The target is a thioredoxin-dependent peroxiredoxin.

Target sequence: MKSAPAFSLKNQDSKMVSLSDYDGQWLLLYFYPKDDTPGCTKEACNFRDWKEYLAEKGLEVVGISKDSPQSHSKFAQKHKLNFTLLSDPDAVVIKAYEAYGEKKMFGKTYLGIKRNSYLIDPKGQIVKSYLNVNPSKHISEITKDFENFIQN

Starting nanobody, numbered sequentially along the chain: QVQLVESGGGSVQAGGSLRLSCAASGNTSRIYEIGWFRQGPGKEREGVASITGDGSKTYYTDSVKGRFTISQDNAKNTIYLQMNSLKPEDTAMYFCAGTITPPSDGEYPDDFDYWGRGTQVTVSS

Predicted complex (target, then binder):
């Protein structure tokens, strides 16, 4: 297991949120490229739709992108998102979680945010990493794995 | 502000051809790049071909090079994808998409800003 890199970032209400605010809680931290695009919207809406179930099981969800707090606010209002979105405009936290790097599209190589998720336990340890996730399948993947973790 | 409408999808036998059209309307002068994405059954969406807004450069994913051609009709604000030598693995929903985000320091937007609803292409063996 690996200690989760610390963060202190503004949420969609421009209030500071830190990793230590989740001490004693399970956290799913997910990284996504850009607010209000089809893949990112599907991923966020799936987490929205399952938020009550995950919270009842003791799992908090937080999303991180480079978008501004104002963009996050508009994104959350438009899709009625009910969980925390954090703004990392300089990609410092994104890079610390190794969710930034080379990607390929149309035969071109470029730098971008990898769609990764990290399951973090109540002691701040990453117990599972999900790399380059499929937005359509990620929610069932998370719910199955988390139920197994809390049974043990 | 920008609307993209695809047409030209359908069913075709392997080895056949189809031409997809993407009609762009609204404030299109700010589009830096426009292209085609596709999503096959059980697969993630992938970029297929793109063209810069000024038409000067075209790009293709490896699996379609030599078979697909992207082109632009400047007079009609229409982007075409000519698909030749179609294979069953080309079966997918095809989406037209555009970005207003310029490339910067090796960065490129993962997701484009504007998307059409898609047009289905089915290639039977």
């Amino acid at each position: 297991m690996k200690s989760a890199p610390a963060f202190s970032l503004k949420n969609q209400d421009s209030k500071m949120v830190s990793l230590s605010d989740y001490d004693g809680q399970w956290l799913l931290l997910y990284f996504y490229p850009k607010d209000d695009t089809p893949g990112c919207t599907k991923e966020a809406c799936n987490f929205r739709d399952w938020k009550e179930y995950l919270a009842e099981k003791g799992l908090e969800v937080v999303g991180i992108s480079k978008d501004s707090p104002q963009s996050h606010s508009k994104f959350a209002q438009k899709h009625k998102l009910n969980f925390t979105l954090l703004s990392d405009p300089d990609a410092v936290v994104i890079k610390a979680y190794e969710a930034y790097g080379e990607k390929k599209m149309f035969g071109k190589t470029y730098l971008g945010i990898k769609r990764n998720s990290y399951l973090i336990d109540p002691k701040g340890q990453i117990v599972k990493s999900y790399l380059n996730v499929n937005p359509s399948k990620h929610i069932s993947e998370i719910t199955k794995d988390f139920e197994n973790f809390i049974q043990n | 502000q920008v609307q993209l409408v695809e047409s030209g999808g359908g069913s075709v036998q392997a080895g056949g051809s189809l031409r997809l059209s993407c009609a762009a309307s609204g404030n299109t002068s700010r589009i830096y790049e426009i292209g085609w994405f596709r999503q096959g059954p059980g697969k993630e969406r992938e970029g297929v071909a793109s063209i810069t807004g000024d038409g000067s450069k075209t790009y293709y994913t490896d699996s379609v090079k030599g078979r697909f051609t992207i082109s632009q009709d400047n007079a009609k604000n229409t982007i075409y994808l000519q698909m030749n030598s179609l294979k069953p693995e080309d079966t997918a929903m095809y989406f037209c998409a555009g970005t207003i985000t310029p490339p910067s320091d090796g960065e490129y937007p993962d997701d484009f800003d504007y998307w059409g609803r898609g047009t289905q292409v089915t290639v039977s063996s």

All structures and outcomes here are computed predictions, not laboratory measurements.

## Round 1: E33Y/Y108W

Could you say whether E33Y/Y108W is likely to hurt the interaction with the target?

Result: Yes, it is predicted to hurt, and the starting nanobody remains the working design. Originally, binder Glu33 in CDR1 forms a salt bridge with target Lys108. Binder Tyr108 in CDR3 hydrogen-bonds to that lysine and rests against it, Met105 and Tyr110. The variant has no reliable pose, so either lost charge or added bulk could be responsible.

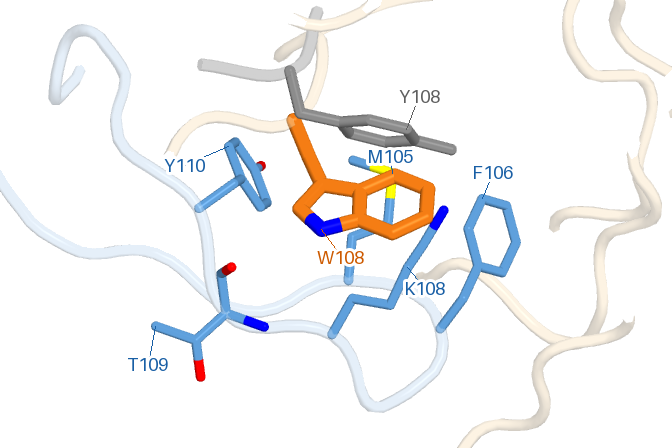
Y108W, overlaid on the earlier pose near target Met105, Lys108 and Tyr110, with the old side chain gray, the new one orange and target residues blue. In every panel, a dashed line is a polar contact in that particular model; the discussion ignores those that don't recur across predictions.

## Round 2: Y108M

Is the effect of Y108M on affinity positive, negative, or null?

Result: Negative, as modelled. Methionine is hydrophobic but lacks tyrosine's ring and hydroxyl, and no dependable placement emerges. The starting pose may rely on tyrosine's mix of packing and hydrogen bonding.

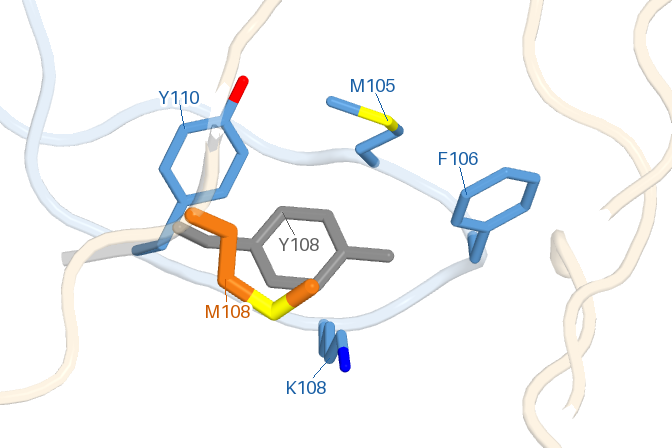
Y108M beside target Met105, Lys108 and Tyr110.

## Round 3: S50Y/E107I

What impact does S50Y/E107I have on binding strength?

Result: Predicted binding strength decreases. Binder Ser50 in CDR2 touches target Phe106, while binder Glu107 in CDR3 pairs with target Lys66 and hydrogen-bonds to Tyr100. Tyrosine may crowd the first site, and isoleucine cannot make the polar bonds at the second. The variant's position is too uncertain to tell which matters.

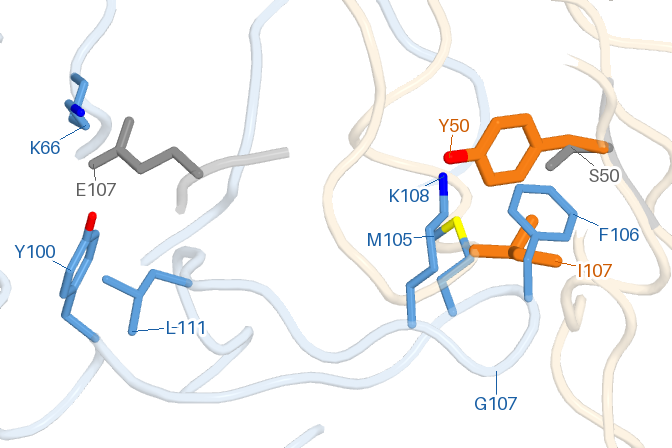
S50Y/E107I, overlaid on the earlier pose near target Lys66, Tyr100 and Phe106.

## Round 4: E33T/D110M

Is E33T/D110M worth pursuing for binding?

Result: No, it is expected to bind worse. Binder Asp110 in CDR3 lies against target Pro33, forms a salt bridge with Lys103 and hydrogen-bonds to the Ile113 backbone. The substitutions remove its charge and that of binder Glu33, and no convincing complex results. Neither can be blamed individually.

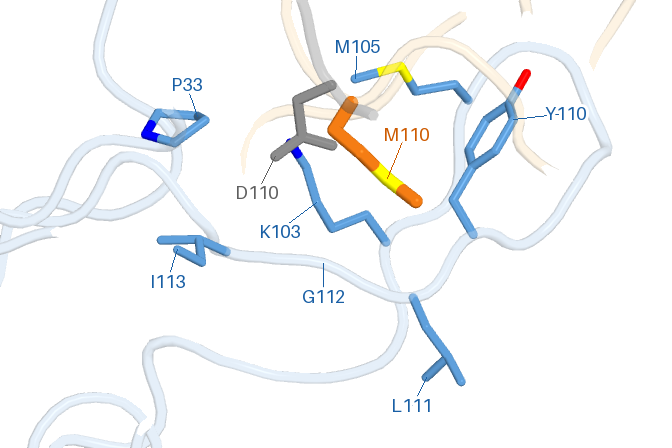
D110M near target Pro33, Lys103 and Ile113.

## Round 5: Y108I

Does Y108I leave binding increased, decreased, or unchanged?

Result: Decreased, in the prediction. Isoleucine cannot reproduce tyrosine's side-chain hydrogen bonding near target Lys108, and the binder finds no settled position. Hydrophobicity alone seems insufficient here in the starting pose.

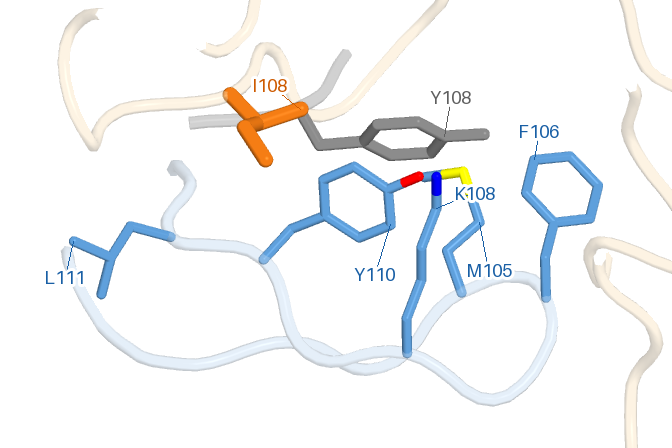
Y108I near target Met105, Lys108 and Tyr110.

## Round 6: D105E

What's the binding verdict on D105E?

Result: Indifferent, with no real change predicted. Neither aspartate nor the longer glutamate at this CDR3 position keeps steady contact with the target, which probably explains the tie. The working design stays as it is.

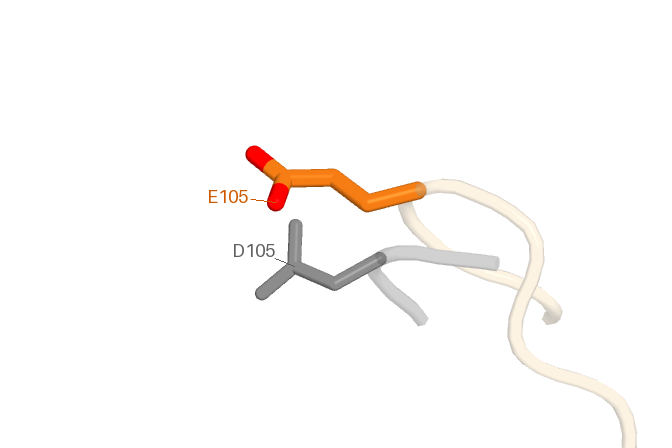
D105E, with no target residue close enough to draw.

## Round 7: S50Q/Y59F

Is S50Q/Y59F likely to hurt the interaction?

Result: Yes, it likely does, according to the prediction. Binder Ser50 and Tyr59, both in CDR2, meet target Phe106, and Tyr59 also leans on target Lys108. The variant lengthens one side chain and takes the hydroxyl off the other. Without a trustworthy pose, the cause stays open.

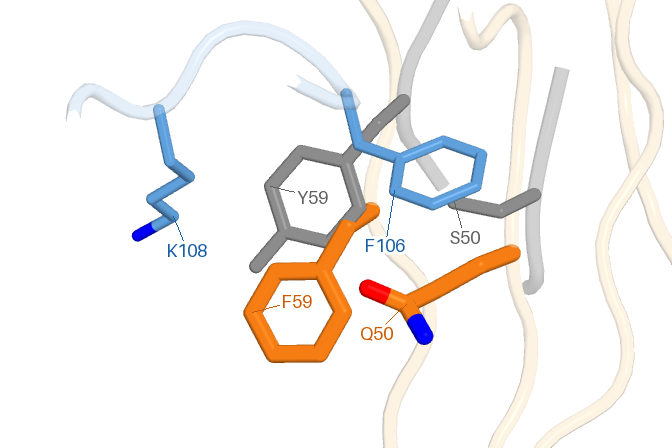
S50Q/Y59F near target Phe106 and Lys108.

## Round 8: Y59F/Y108N

Does Y59F/Y108N have a positive, negative, or null effect on affinity?

Result: The computed effect is negative, again with no secure placement. Asparagine can hydrogen-bond but offers little surface to target Met105 and Tyr110. That fits the earlier losses at binder position 108, though Y59F may contribute.

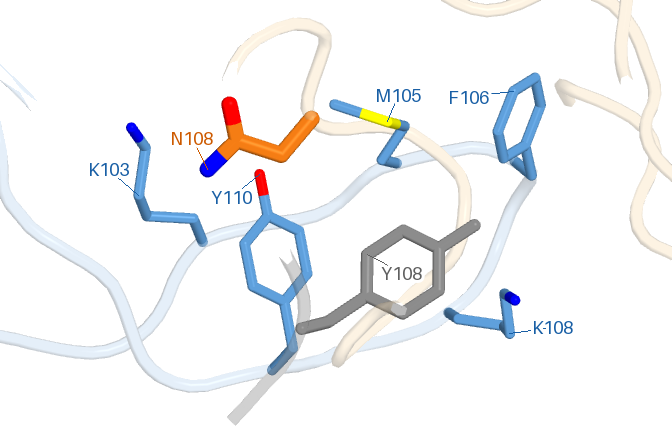
Y108N, overlaid on the earlier pose near target Met105, Lys108 and Tyr110.

## Round 9: D105E/D110F

How does D105E/D110F affect binding strength?

Result: Predicted binding strength increases, and this becomes the working design. The pose shifts. Binder Glu105 now forms a salt bridge with target Lys34. Binder Phe110 trades aspartate's contacts for packing against target Asn134 and Pro135, a natural partner for an aromatic ring, plus a backbone hydrogen bond with Gly39.

Binder Glu107 leaves target Lys66 for Lys103 and Arg115, and binder Asp111 reaches the target Gly39 backbone. Binder Glu44 and Gly106 let go of target Asn134 and Leu111, respectively. Since D105E alone is neutral, Phe110 may drive the shift, but it is never tried alone.

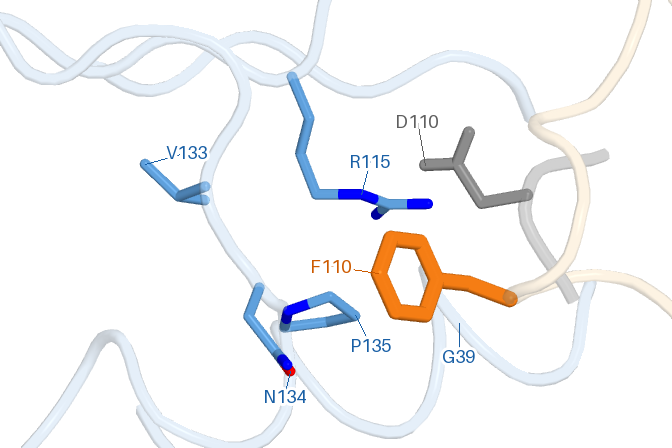
D110F near target Gly39, Asn134 and Pro135, with the old binder overlaid on the new pose.

## Round 10: E107D

Is E107D worth pursuing for binding?

Result: Yes, it is predicted to bind better and is carried forward. Binder Glu107 touches target Lys103 and pairs with Arg115. Aspartate forms salt bridges with both and lies against the arginine, suggesting that the shorter side chain positions its charge better.

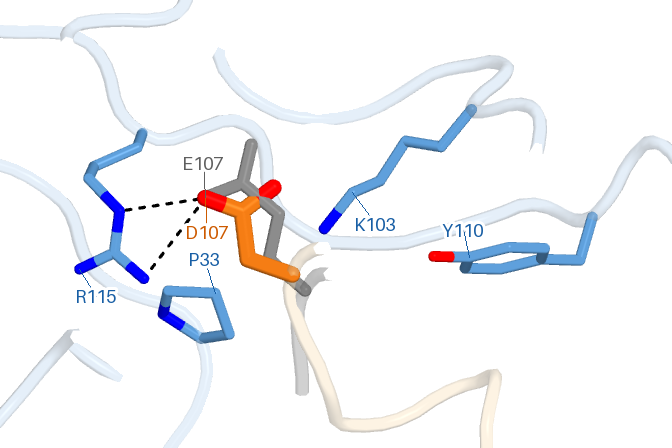
E107D near target Lys103 and Arg115.

## Round 11: D111G

Is binding increased, decreased, or unchanged by D111G?

Result: Greatly decreased, as modelled. Binder Asp111 in CDR3 hydrogen-bonds to target Thr37 and the backbone of Gly39 and Cys40, and forms a salt bridge with Arg115. Backbone amides at a helix start, alongside an arginine, typically suit a carboxylate. Glycine removes this apparent anchor, and no reliable pose remains.

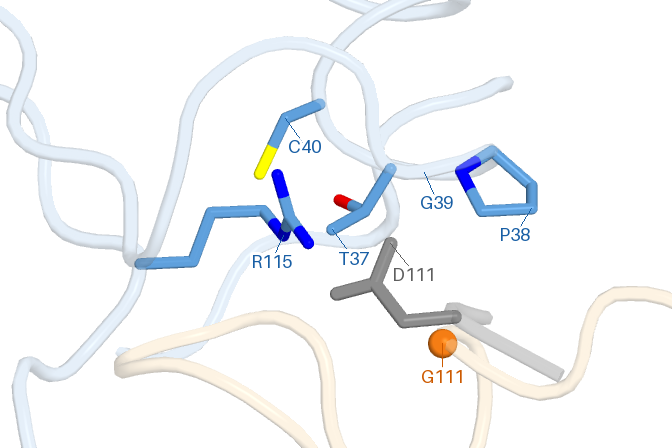
D111G, overlaid on the earlier pose near target Thr37, Gly39, Cys40 and Arg115.

## Round 12: S50I

What's the binding verdict on S50I?

Result: Indifferent, with predicted binding about the same, so Ser50 stays. Isoleucine touches target Phe106 just as serine does, while binder Pro103 and Phe112 lose contact with target Met105. The extra hydrophobic surface brings no evident net gain.

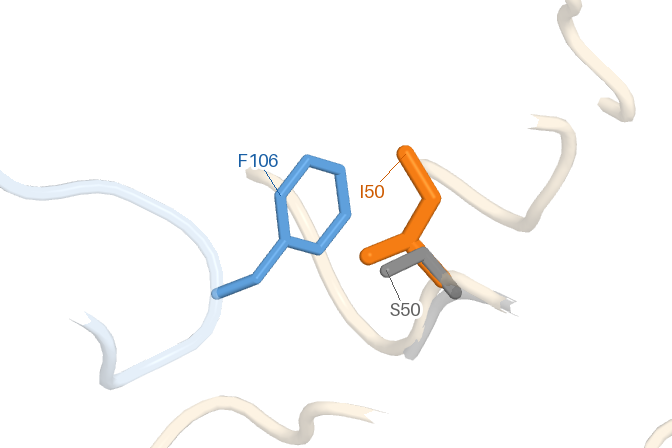
S50I beside target Phe106.

## Round 13: G106I/Y108I

Would G106I/Y108I be likely to hurt the interaction?

Result: No, it is predicted to help greatly, and it becomes the working design. Binder position 106 in CDR3 keeps its backbone hydrogen bond to target Lys103 but loses that to Tyr110. Binder Tyr108 by now touches only target Met105, and isoleucine preserves this, which may explain why a substitution that hurts in round 5 is accommodated here.

Binder Thr101 gains packing on target Lys34 as Glu105 loses it, and binder Pro103 and Phe112 leave target Met105. These contacts do not explain so large a gain. Replacing glycine might stiffen the loop, but neither substitution is isolated in this pose.

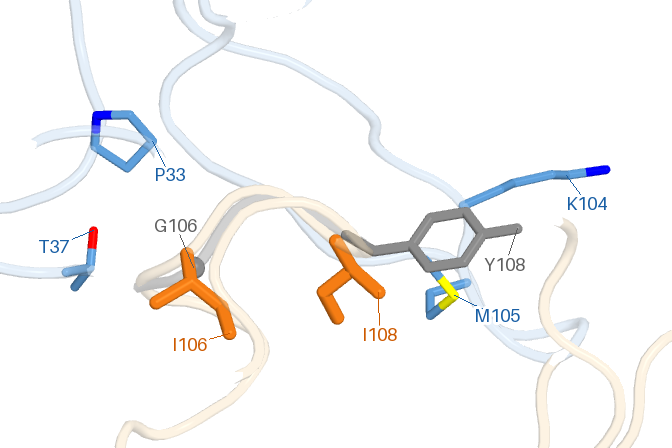
G106I/Y108I near target Pro33, Lys104 and Met105.

## Round 14: D107E/D111N

Is the effect of D107E/D111N on affinity positive, negative, or null?

Result: Strongly negative, by prediction. The pose shifts. Binder Glu107 retains the salt bridge with target Arg115 and touches Pro33, but Asn111 holds no lasting contact. Binder Phe110 loses its bond with target Gly39, while Ile106 meets target Tyr110. Losing the charge at 111 plausibly matters most, though this variant also reverses round 10.

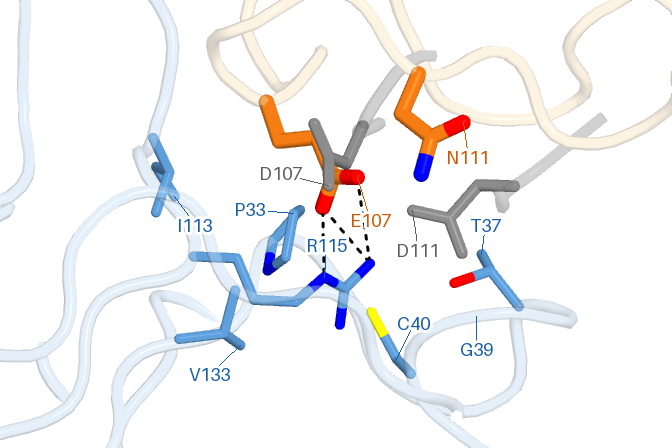
D107E/D111N near target Thr37, Gly39, Cys40 and Arg115.

## Round 15: S104K/I108F

What is the impact of S104K/I108F on binding strength?

Result: Modelled binding strength decreases. Binder Lys104 in CDR3 rests on target Tyr110 as serine does, and Phe108 keeps target Met105 while adding Tyr110. The contacts do not account for the decline, though a positive charge may suit this lysine-rich surface poorly.

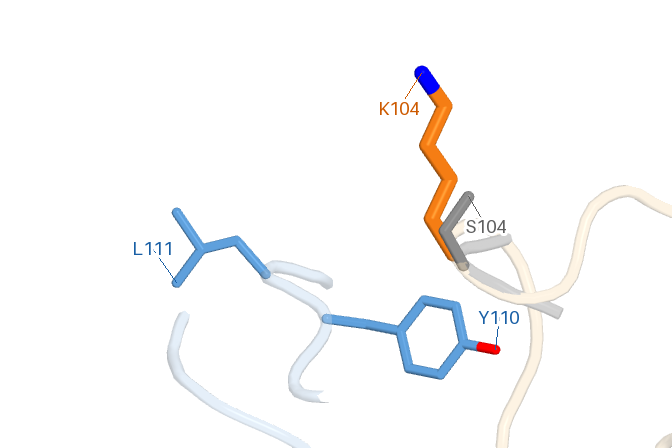
S104K near target Tyr110 and Leu111.

## Round 16: S104G/D107N

Is S104G/D107N worth pursuing for binding?

Result: No, it is expected to bind far worse, and its placement is uncertain. Glycine removes the side chain beside target Tyr110, and asparagine cannot sustain the salt bridge with target Arg115. Either could contribute.

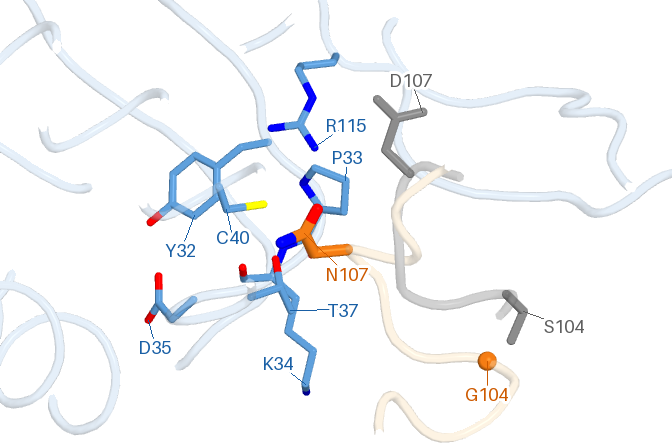
S104G/D107N, overlaid on the earlier pose near target Pro33, Lys34 and Arg115.

## Round 17: D107T

Does D107T leave binding increased, decreased, or unchanged?

Result: Sharply decreased, in the prediction, with no dependable pose. Threonine is small and polar but uncharged. This lone substitution supports the inference that binder position 107 needs an acid opposite target Arg115.

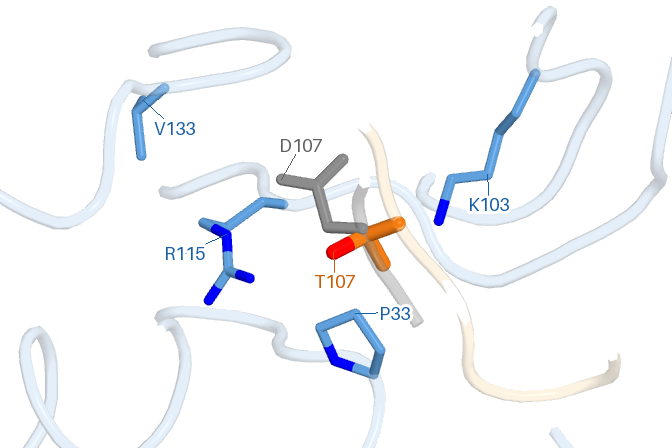
D107T, overlaid on the earlier pose near target Lys103 and Arg115.

## What the target wants

The best design comes from round 13 and carries D105E/G106I/E107D/Y108I/D110F. It is predicted to bind far better than the start, with a confidently modelled interface.

Final sequence: QVQLVESGGGSVQAGGSLRLSCAASGNTSRIYEIGWFRQGPGKEREGVASITGDGSKTYYTDSVKGRFTISQDNAKNTIYLQMNSLKPEDTAMYFCAGTITPPSEIDIPFDFDYWGRGTQVTVSS

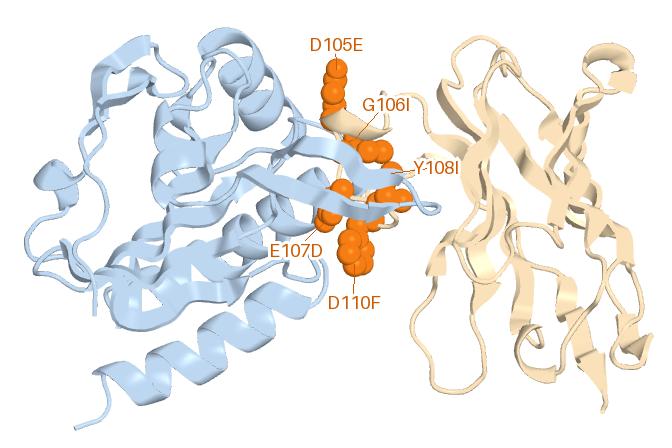
The final complex, with the target pale blue, the binder pale orange and side chains that differ from the start as orange spheres.

The predictions favor a CDR3 anchored by acids. Binder Asp111 engages target Thr37, Gly39, Cys40 and Arg115, while binder Asp107 also pairs with Arg115 and outperforms glutamate. Binder Glu105 adds a salt bridge with target Lys34.

Around these charges, the predictions favor hydrophobic side chains: binder Phe110 against target Asn134 and Pro135, and the pairing of Ile106 with Ile108, the latter on target Met105. Binder Phe37, Ser50, Tyr59 and Phe112 gather around target Phe106, where isoleucine at 50 adds no predicted benefit.

Above all, avoid neutralizing binder positions 107 and 111. Keep Glu33, Tyr59 and Ser104 as a precaution, since their replacements appear only in unfavorable pairs. Finally, judge each substitution in its current pose: Y108I is predicted to weaken the starting design, yet belongs to the best one.